Designing a minibinder against transcription elongation factor GreA

The starting design is a 69-residue, three-helix minibinder, modelled against a helical surface of GreA from the Microgenomates group.

Starting binder: SEEERRENIRFLLRFLRDMMPMLKFVMADPDDMENFRKNQGMTEEEVKQMAKAYEKRYEQLEEELKRMQ

GreA target: MYKPNLPKYELTKEGLTQRQKELEQLVKDREEAVVDLSKARAMGDLSENGYYKAARAKLSFIDSQIRKLQIILKYSVIIQHRDNNQVSLGSKVKISDGKHEREFEIVGKLEADPLQNRISNYSPIGKALLSKKVGDTILVNTPSGNIEYKILQIN

Here is the predicted structure of the unmutated complex.
């Protein structure tokens, strides 16, 4: 009954493919960030506008995101017949604020597209929806105030 | 040269255009903010101020480039 204490990340097949695409894009972005760092250093602009420091920060951030995705992909578990009992990455969720119903798909940060009703799992509403069940209520802080949503359906 | 200065401004405009959404992304996730600020030796407030300063600098460089054309 002994098991290693390793993280597990449940993904659909589509979610796995999307995480792989995100990683590929970050690797490409990293190439540009390395060039940007070299250019910022060559410009000698270290004291006036901090572009060298900012270029280091950009590269460090990209590397951090690459590490996070590599861990997720290494320890991912594929869910073929996903149980729609709770909101997870890849879920299509219908919610209501008491006046209007909205339907969103929960996606990764790089996949967010408000015009296609795709919200990030890192956004305030995405974070609030994760692990919730039909009938649950969430409270989302927005610039215009707090909005209460009820979860009507999870696909 | 003047062309070299234009090229530098175009680089900075692209760089700042990329940095502003990245900083918004960092500020939305506490773990990303902590990692970012620790690597930079900055407070959270200083990161927010940096984001505002880059937005202003972008507008300044954009106007400067237009005046050179």
């Amino acid at each position: 009954m002994y098991k290693p204490n390793l993280p597990k990340y449940e993904l659909t097949k589509e979610g796995l493919t999307q995480r792989q695409k995100e990683l590929e894009q970050l690797v490409k972005d990293r190439e540009e960030a390395v060039v940007d760092l070299s250019k910022a250093r060559a410009m000698g602009d270290l004291s006036e506008n901090g572009y060298y420091k900012a270029a280091r920060a950009k590269l460090s951030f990209i590397d951090s995101q690459i590490r996070k995705l590599q861990i997720i992909l290494k320890y991912s578990v594929i869910i073929q017949h996903r149980d729609n009992n709770q909101v997870s990455l890849g879920s299509k969720v219908k919610i209501s604020d008491g006046k209007h119903e909205r339907e969103f798909e929960i996606v990764g940060k790089l996949e967010a597209d408000p015009l296609q009703n795709r919200i990030s799992n890192y956004s305030p509403i995405g974070k609030a929806l994760l692990s919730k069940k039909v009938g649950d209520t969430i409270l989302v802080n927005t610039p215009s105030g707090n909005i209460e949503y009820k979860i009507l359906q999870i696909n | 040269s003047e062309e070299e200065r234009r090229e530098n401004i175009r680089f900075l405009l692209r760089f700042l255009r990329d940095m502003m959404p990245m900083l918004k992304f960092v500020m939305a996730d506490p773990d990303d903010m902590e990692n970012f600020r620790k690597n930079q030796g900055m407070t959270e407030e200083e990161v927010k101020q940096m984001a505002k300063a880059y937005e202003k600098r972008y507008e300044q460089l954009e106007e400067e480039l237009k005046r050179m054309q």

The binder's first helix lays F11, L12, F15, M19, M22, F25 and V26 along the target from M43 and Y51 to F61, while its R14 and D18 form salt bridges. The second helix meets target A57, S64 and K68, and the third reaches target Y51 and A54.

All structures and binding outcomes here come from computation, not from measurement. Each variant makes one or more swaps in the incumbent, the best binder so far, and is compared with it.

Q: What does F25→K do in the first helix?

A: The variant scores above the starting design and becomes the incumbent. F25 rested against target F61, which the lysine only grazes. However, binder F36 now reaches that ring, and binder D29 gains a salt bridge to target K68. The benefit may come from these neighbouring adjustments.

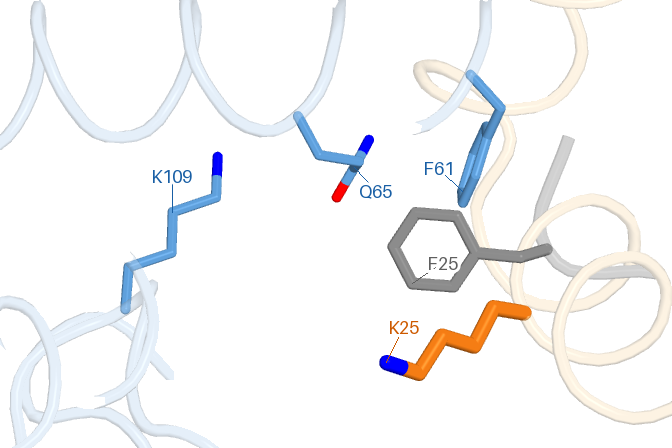
F25→K near target F61, Q65 and K109, with the old side chain gray, the new one orange and target residues blue. Throughout, dashed lines are the polar contacts of just the one model drawn; the text follows the consensus of the predictions, so the two can differ.

Q: How about D29→N, in the loop after that helix?

A: Predicted affinity is about the same, so D29 stays. The salt bridge to target K68 gives way to contact with target A112, including a hydrogen bond to its backbone. Binder K25 also pairs with target D113, and binder A28 and D31 meet target P114 and K109. Gains and losses seem to cancel.

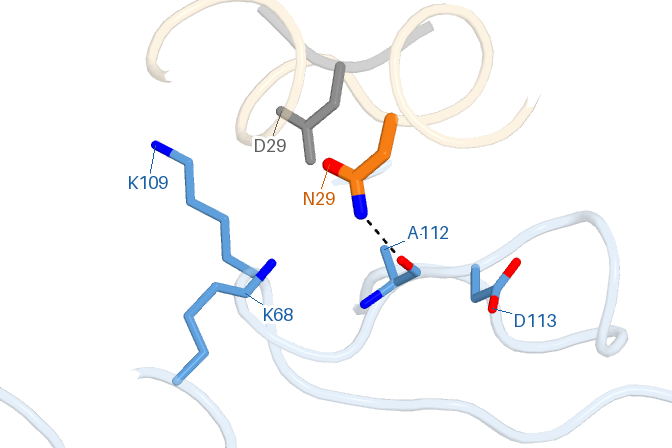
D29→N with target K68, K109, A112 and D113.

Q: What follows from M19→E, in the first helix?

A: The variant scores far below the incumbent and is dropped. The methionine lay against target A54 and K58; with glutamate, the model cannot place the binder reliably. Burying a charge here is probably too costly, even beside a lysine.

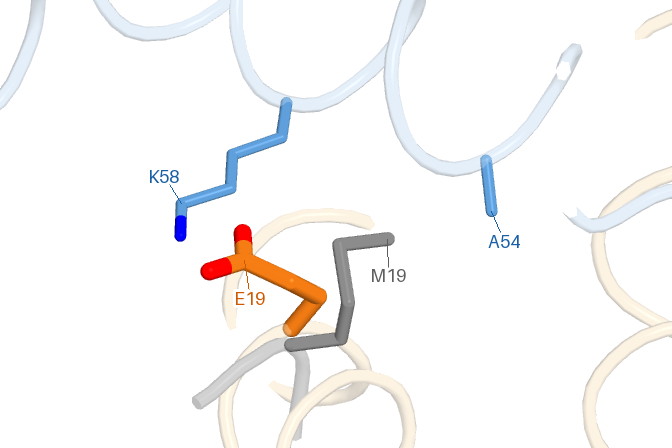
M19→E beside target A54 and K58.

Q: How does L12→S/Y54→F fare?

A: By the model, it is less likely to bind, and neither swap is kept. In the first helix, the small serine holds target Y51 but loses M43. In the third, phenylalanine still meets target A54, while binder R57 loses its hydrogen bond to target Y51. Either swap could be responsible.

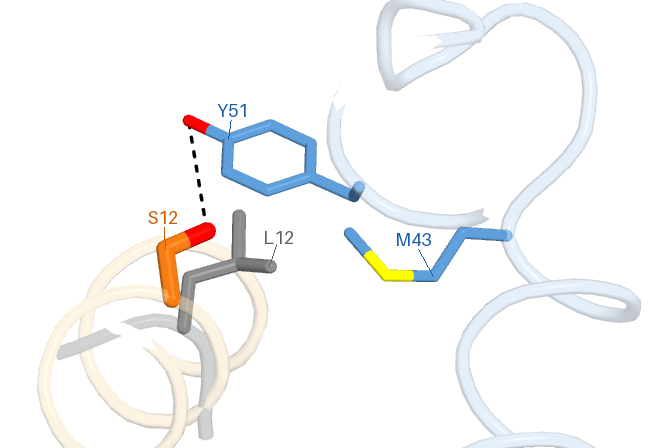
L12→S with target M43 and Y51.

Q: What about Y54→R?

A: Predicted affinity decreases, so the tyrosine stays. Its ring sat against target A54, whereas arginine only brushes target G50 and A54, and binder M19 loses touch with target K58. A flexible, charged chain seems a poor substitute on this small nonpolar patch.

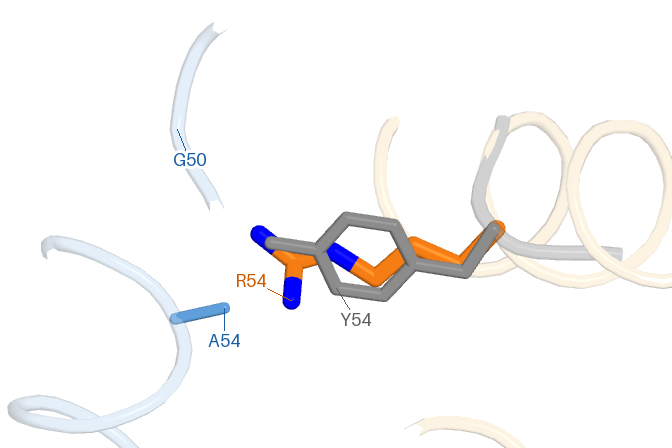
Y54→R near target G50 and A54.

Q: What happens with N8→H/L12→I, early in the first helix?

A: The pair is expected to hurt and is set aside. Both original residues touched target M43. Histidine finds no lasting partner, and isoleucine retains only target Y51. Leaving M43 less covered is a plausible cause.

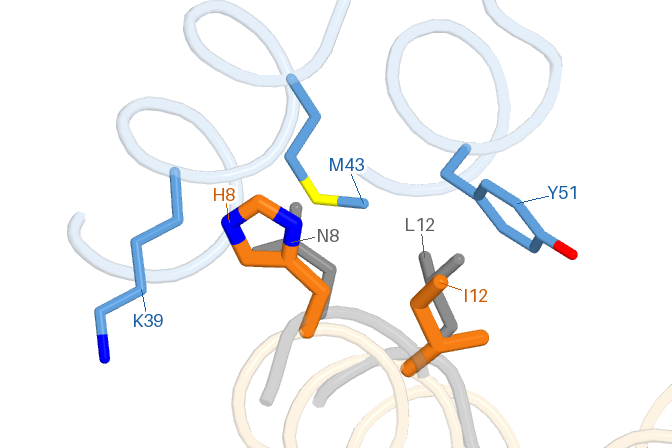
N8→H/L12→I with target K39, M43 and Y51.

Q: And F11→Q/M22→W, in the same helix?

A: This variant scores below the incumbent, which stands. F11 spanned target D36, K39 and M43, but glutamine merely skims M43. Tryptophan keeps the methionine's partners, target K58 and F61. The binder shifts, gaining a hydrogen bond from its N39 to target S60 while its D29 and D32 lose their links to target Q65 and K68. The effects of the lost ring and the added bulk cannot be separated.

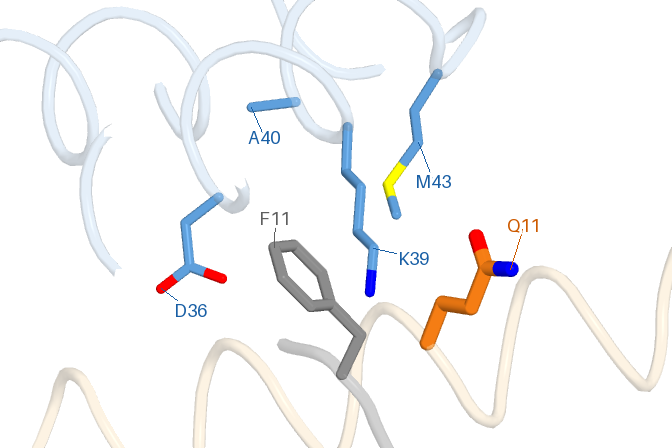
F11→Q with target D36, K39, A40 and M43.

Q: What does N8→H do alone?

A: It lowers predicted affinity and is not kept. Asparagine sat against target M43, which histidine scarcely reaches, perhaps because its ring fits less well. This swap could explain at least part of the N8→H/L12→I result.

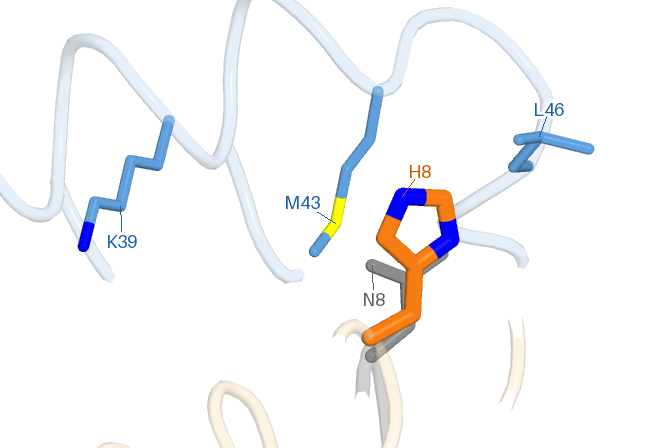
N8→H near target K39, M43 and L46.

Q: How does L16→V compare, in the first helix?

A: It scores level with the incumbent, and the leucine stays. Both side chains have only glancing contact with target Y51, so shortening this one changes little at the interface.

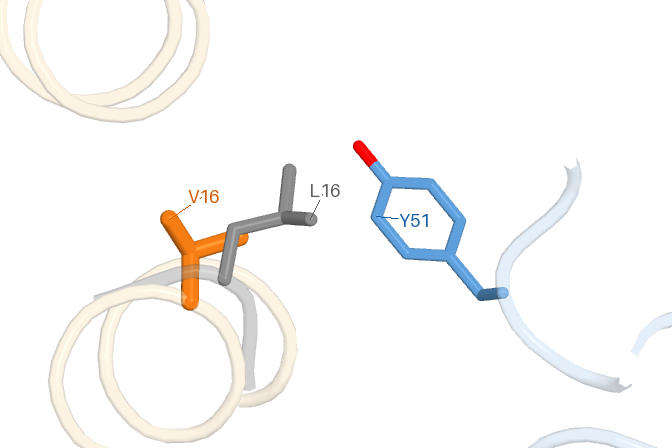
L16→V beside target Y51.

Q: What comes of M22→W/D32→F?

A: Predicted affinity decreases sharply, and both swaps are discarded. Tryptophan again meets target K58 and F61. In the second helix, phenylalanine keeps the aspartate's contact with target F61 but cannot supply its hydrogen bond to Q65 or salt bridge to K68. Binder D29 also loses target K68, and binder F11 loses target D36. The missing polar links probably matter, though tryptophan may share the blame.

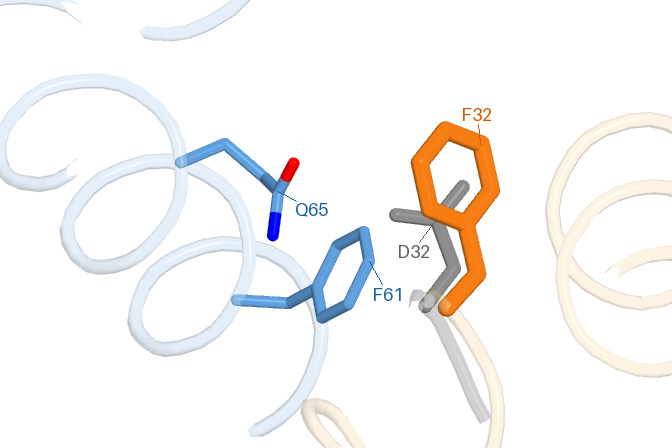
D32→F with target F61 and Q65, the old binder laid onto the new pose.

Q: What is the effect of F15→L, in the middle of the first helix?

A: The model finds it more likely to bind, and it becomes the incumbent. Leucine keeps target A54 and A55 and exchanges contact with target D36 for Y51. Binder F11 gains target A40, although binder D32 leaves target F61. A smaller hydrophobic side chain may let the helix settle more snugly over the alanines.

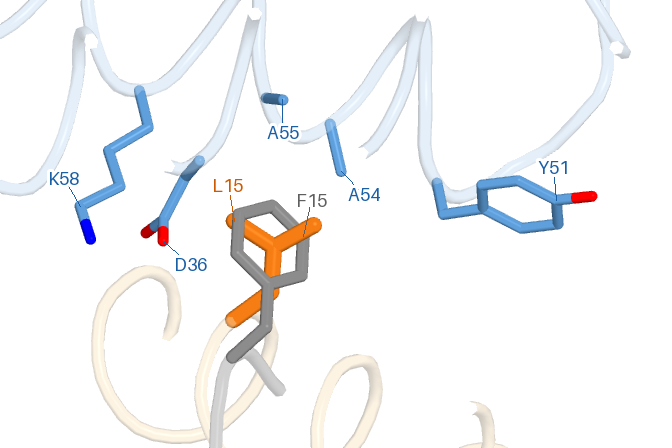
F15→L among target D36, Y51, A54, A55 and K58.

Q: How does nearby L12→M/R14→K fare?

A: Predicted affinity increases, and both swaps are carried forward. Methionine adds target G50 to the leucine's contact with Y51. R14 was only just reaching target E32, whereas lysine forms salt bridges with E32 and D36, despite the like charge of target K58 nearby. Binder F11 gains target Y51, and binder L15 gains target D36. Closer packing and better charge pairing may both contribute.

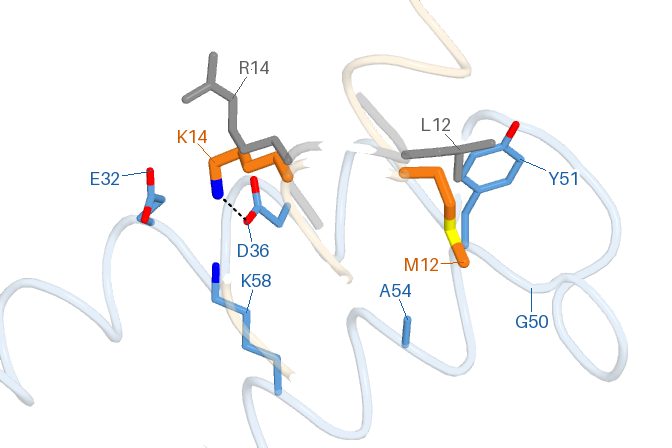
L12→M/R14→K with target E32, D36, G50, Y51, A54 and K58.

Q: What about F36→Y, in the second helix?

A: It is expected to hurt, so F36 remains. Tyrosine holds target F61 but loses A57, as does binder Q40. The added hydroxyl may be awkward in this close, nonpolar contact.

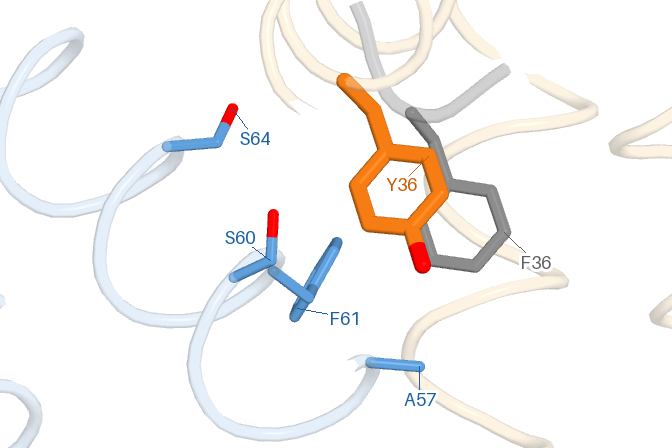
F36→Y with target A57, S60, F61 and S64.

Q: And its neighbour, N35→D?

A: Predicted affinity holds steady, and the swap is not adopted. Aspartate turns a faint contact with target S64 into a hydrogen bond, which may be worth little where water competes for it.

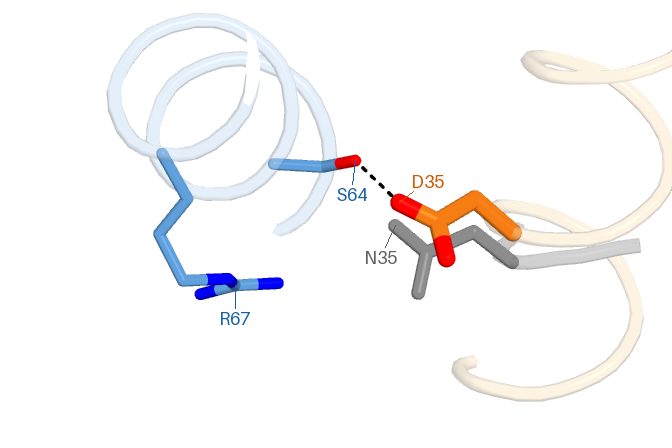
N35→D near target S64 and R67.

Q: What does Y54→F do alone?

A: The variant scores below the incumbent, so the tyrosine stays. Y54 now only brushes target K53 and A54. Phenylalanine sits more firmly against A54, but binder F11 loses target Y51. Tyrosine's ring and hydroxyl together may support the surrounding fit, though the contacts do not show how.

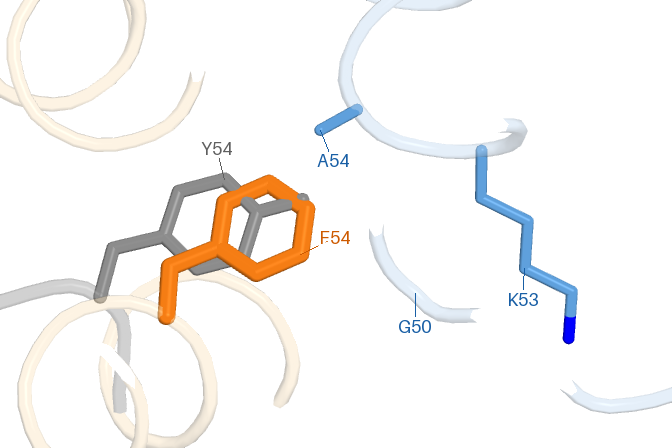
Y54→F with target G50, K53 and A54.

Q: How does N39→D compare, in the second helix?

A: By the model, it is about as likely to bind, and N39 stays. Asparagine lightly touched target S60, S64 and R67; aspartate makes a hydrogen bond to S60 and a salt bridge to R67. The cost of shedding water may offset these gains.

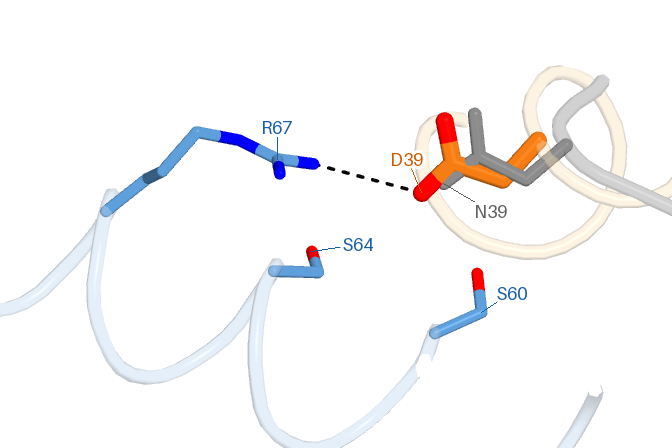
N39→D with target S60, S64 and R67.

Q: What happens with E55→K, in the third helix?

A: Predicted affinity is essentially unchanged, and the incumbent stands. Neither side chain makes lasting contact with the target, which probably explains why reversing the charge matters so little.

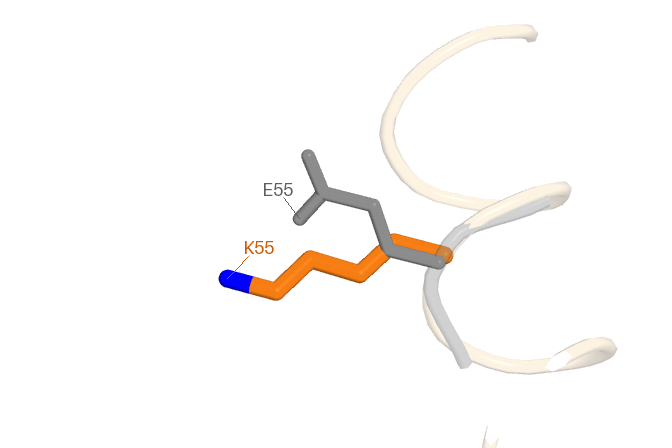
E55→K, with no target residue close enough to draw.

The best design overall carries L12→M/R14→K/F15→L/F25→K. It scores far above the start, and its interface is predicted with confidence.

Final binder: SEEERRENIRFMLKLLRDMMPMLKKVMADPDDMENFRKNQGMTEEEVKQMAKAYEKRYEQLEEELKRMQ

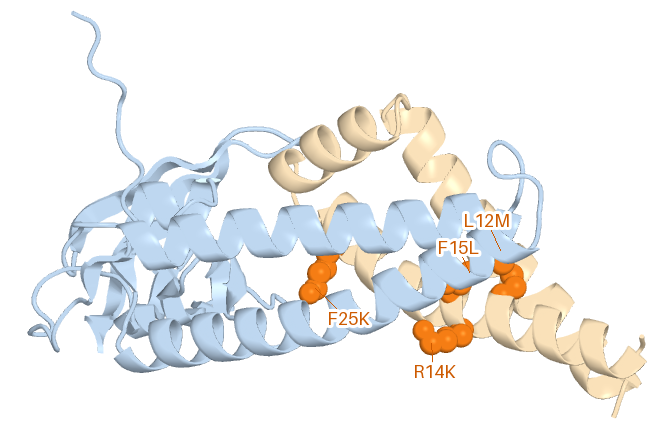
The final complex, with the target pale blue, the binder pale orange and side chains that differ from the start as orange spheres.

For this target, the predictions favor a well-fitted hydrophobic stripe on the binder's first helix: F11 over target A40, M43 and Y51, M12 at target G50 and Y51, leucine rather than phenylalanine at 15 over target A54 and A55, and M19 and M22 along target K58. Binder V26 and F36 cover target F61, where lysine is preferred to phenylalanine at binder position 25. Complementary charges flank the stripe, with binder K14 at target E32 and D36, binder D18 at target K58, and binder D32 at target K68. The evidence for F11, M12, K14, M22 and D32 comes from paired swaps, so their individual worth is less certain.

The predictions also favor keeping binder N8 and Y54. They argue against glutamate at binder position 19, a hydroxyl on the ring at 36, and tryptophan at 22 combined with loss of binder F11 or D32. Extra polar contacts from binder positions 35 and 39 bring no clear predicted gain.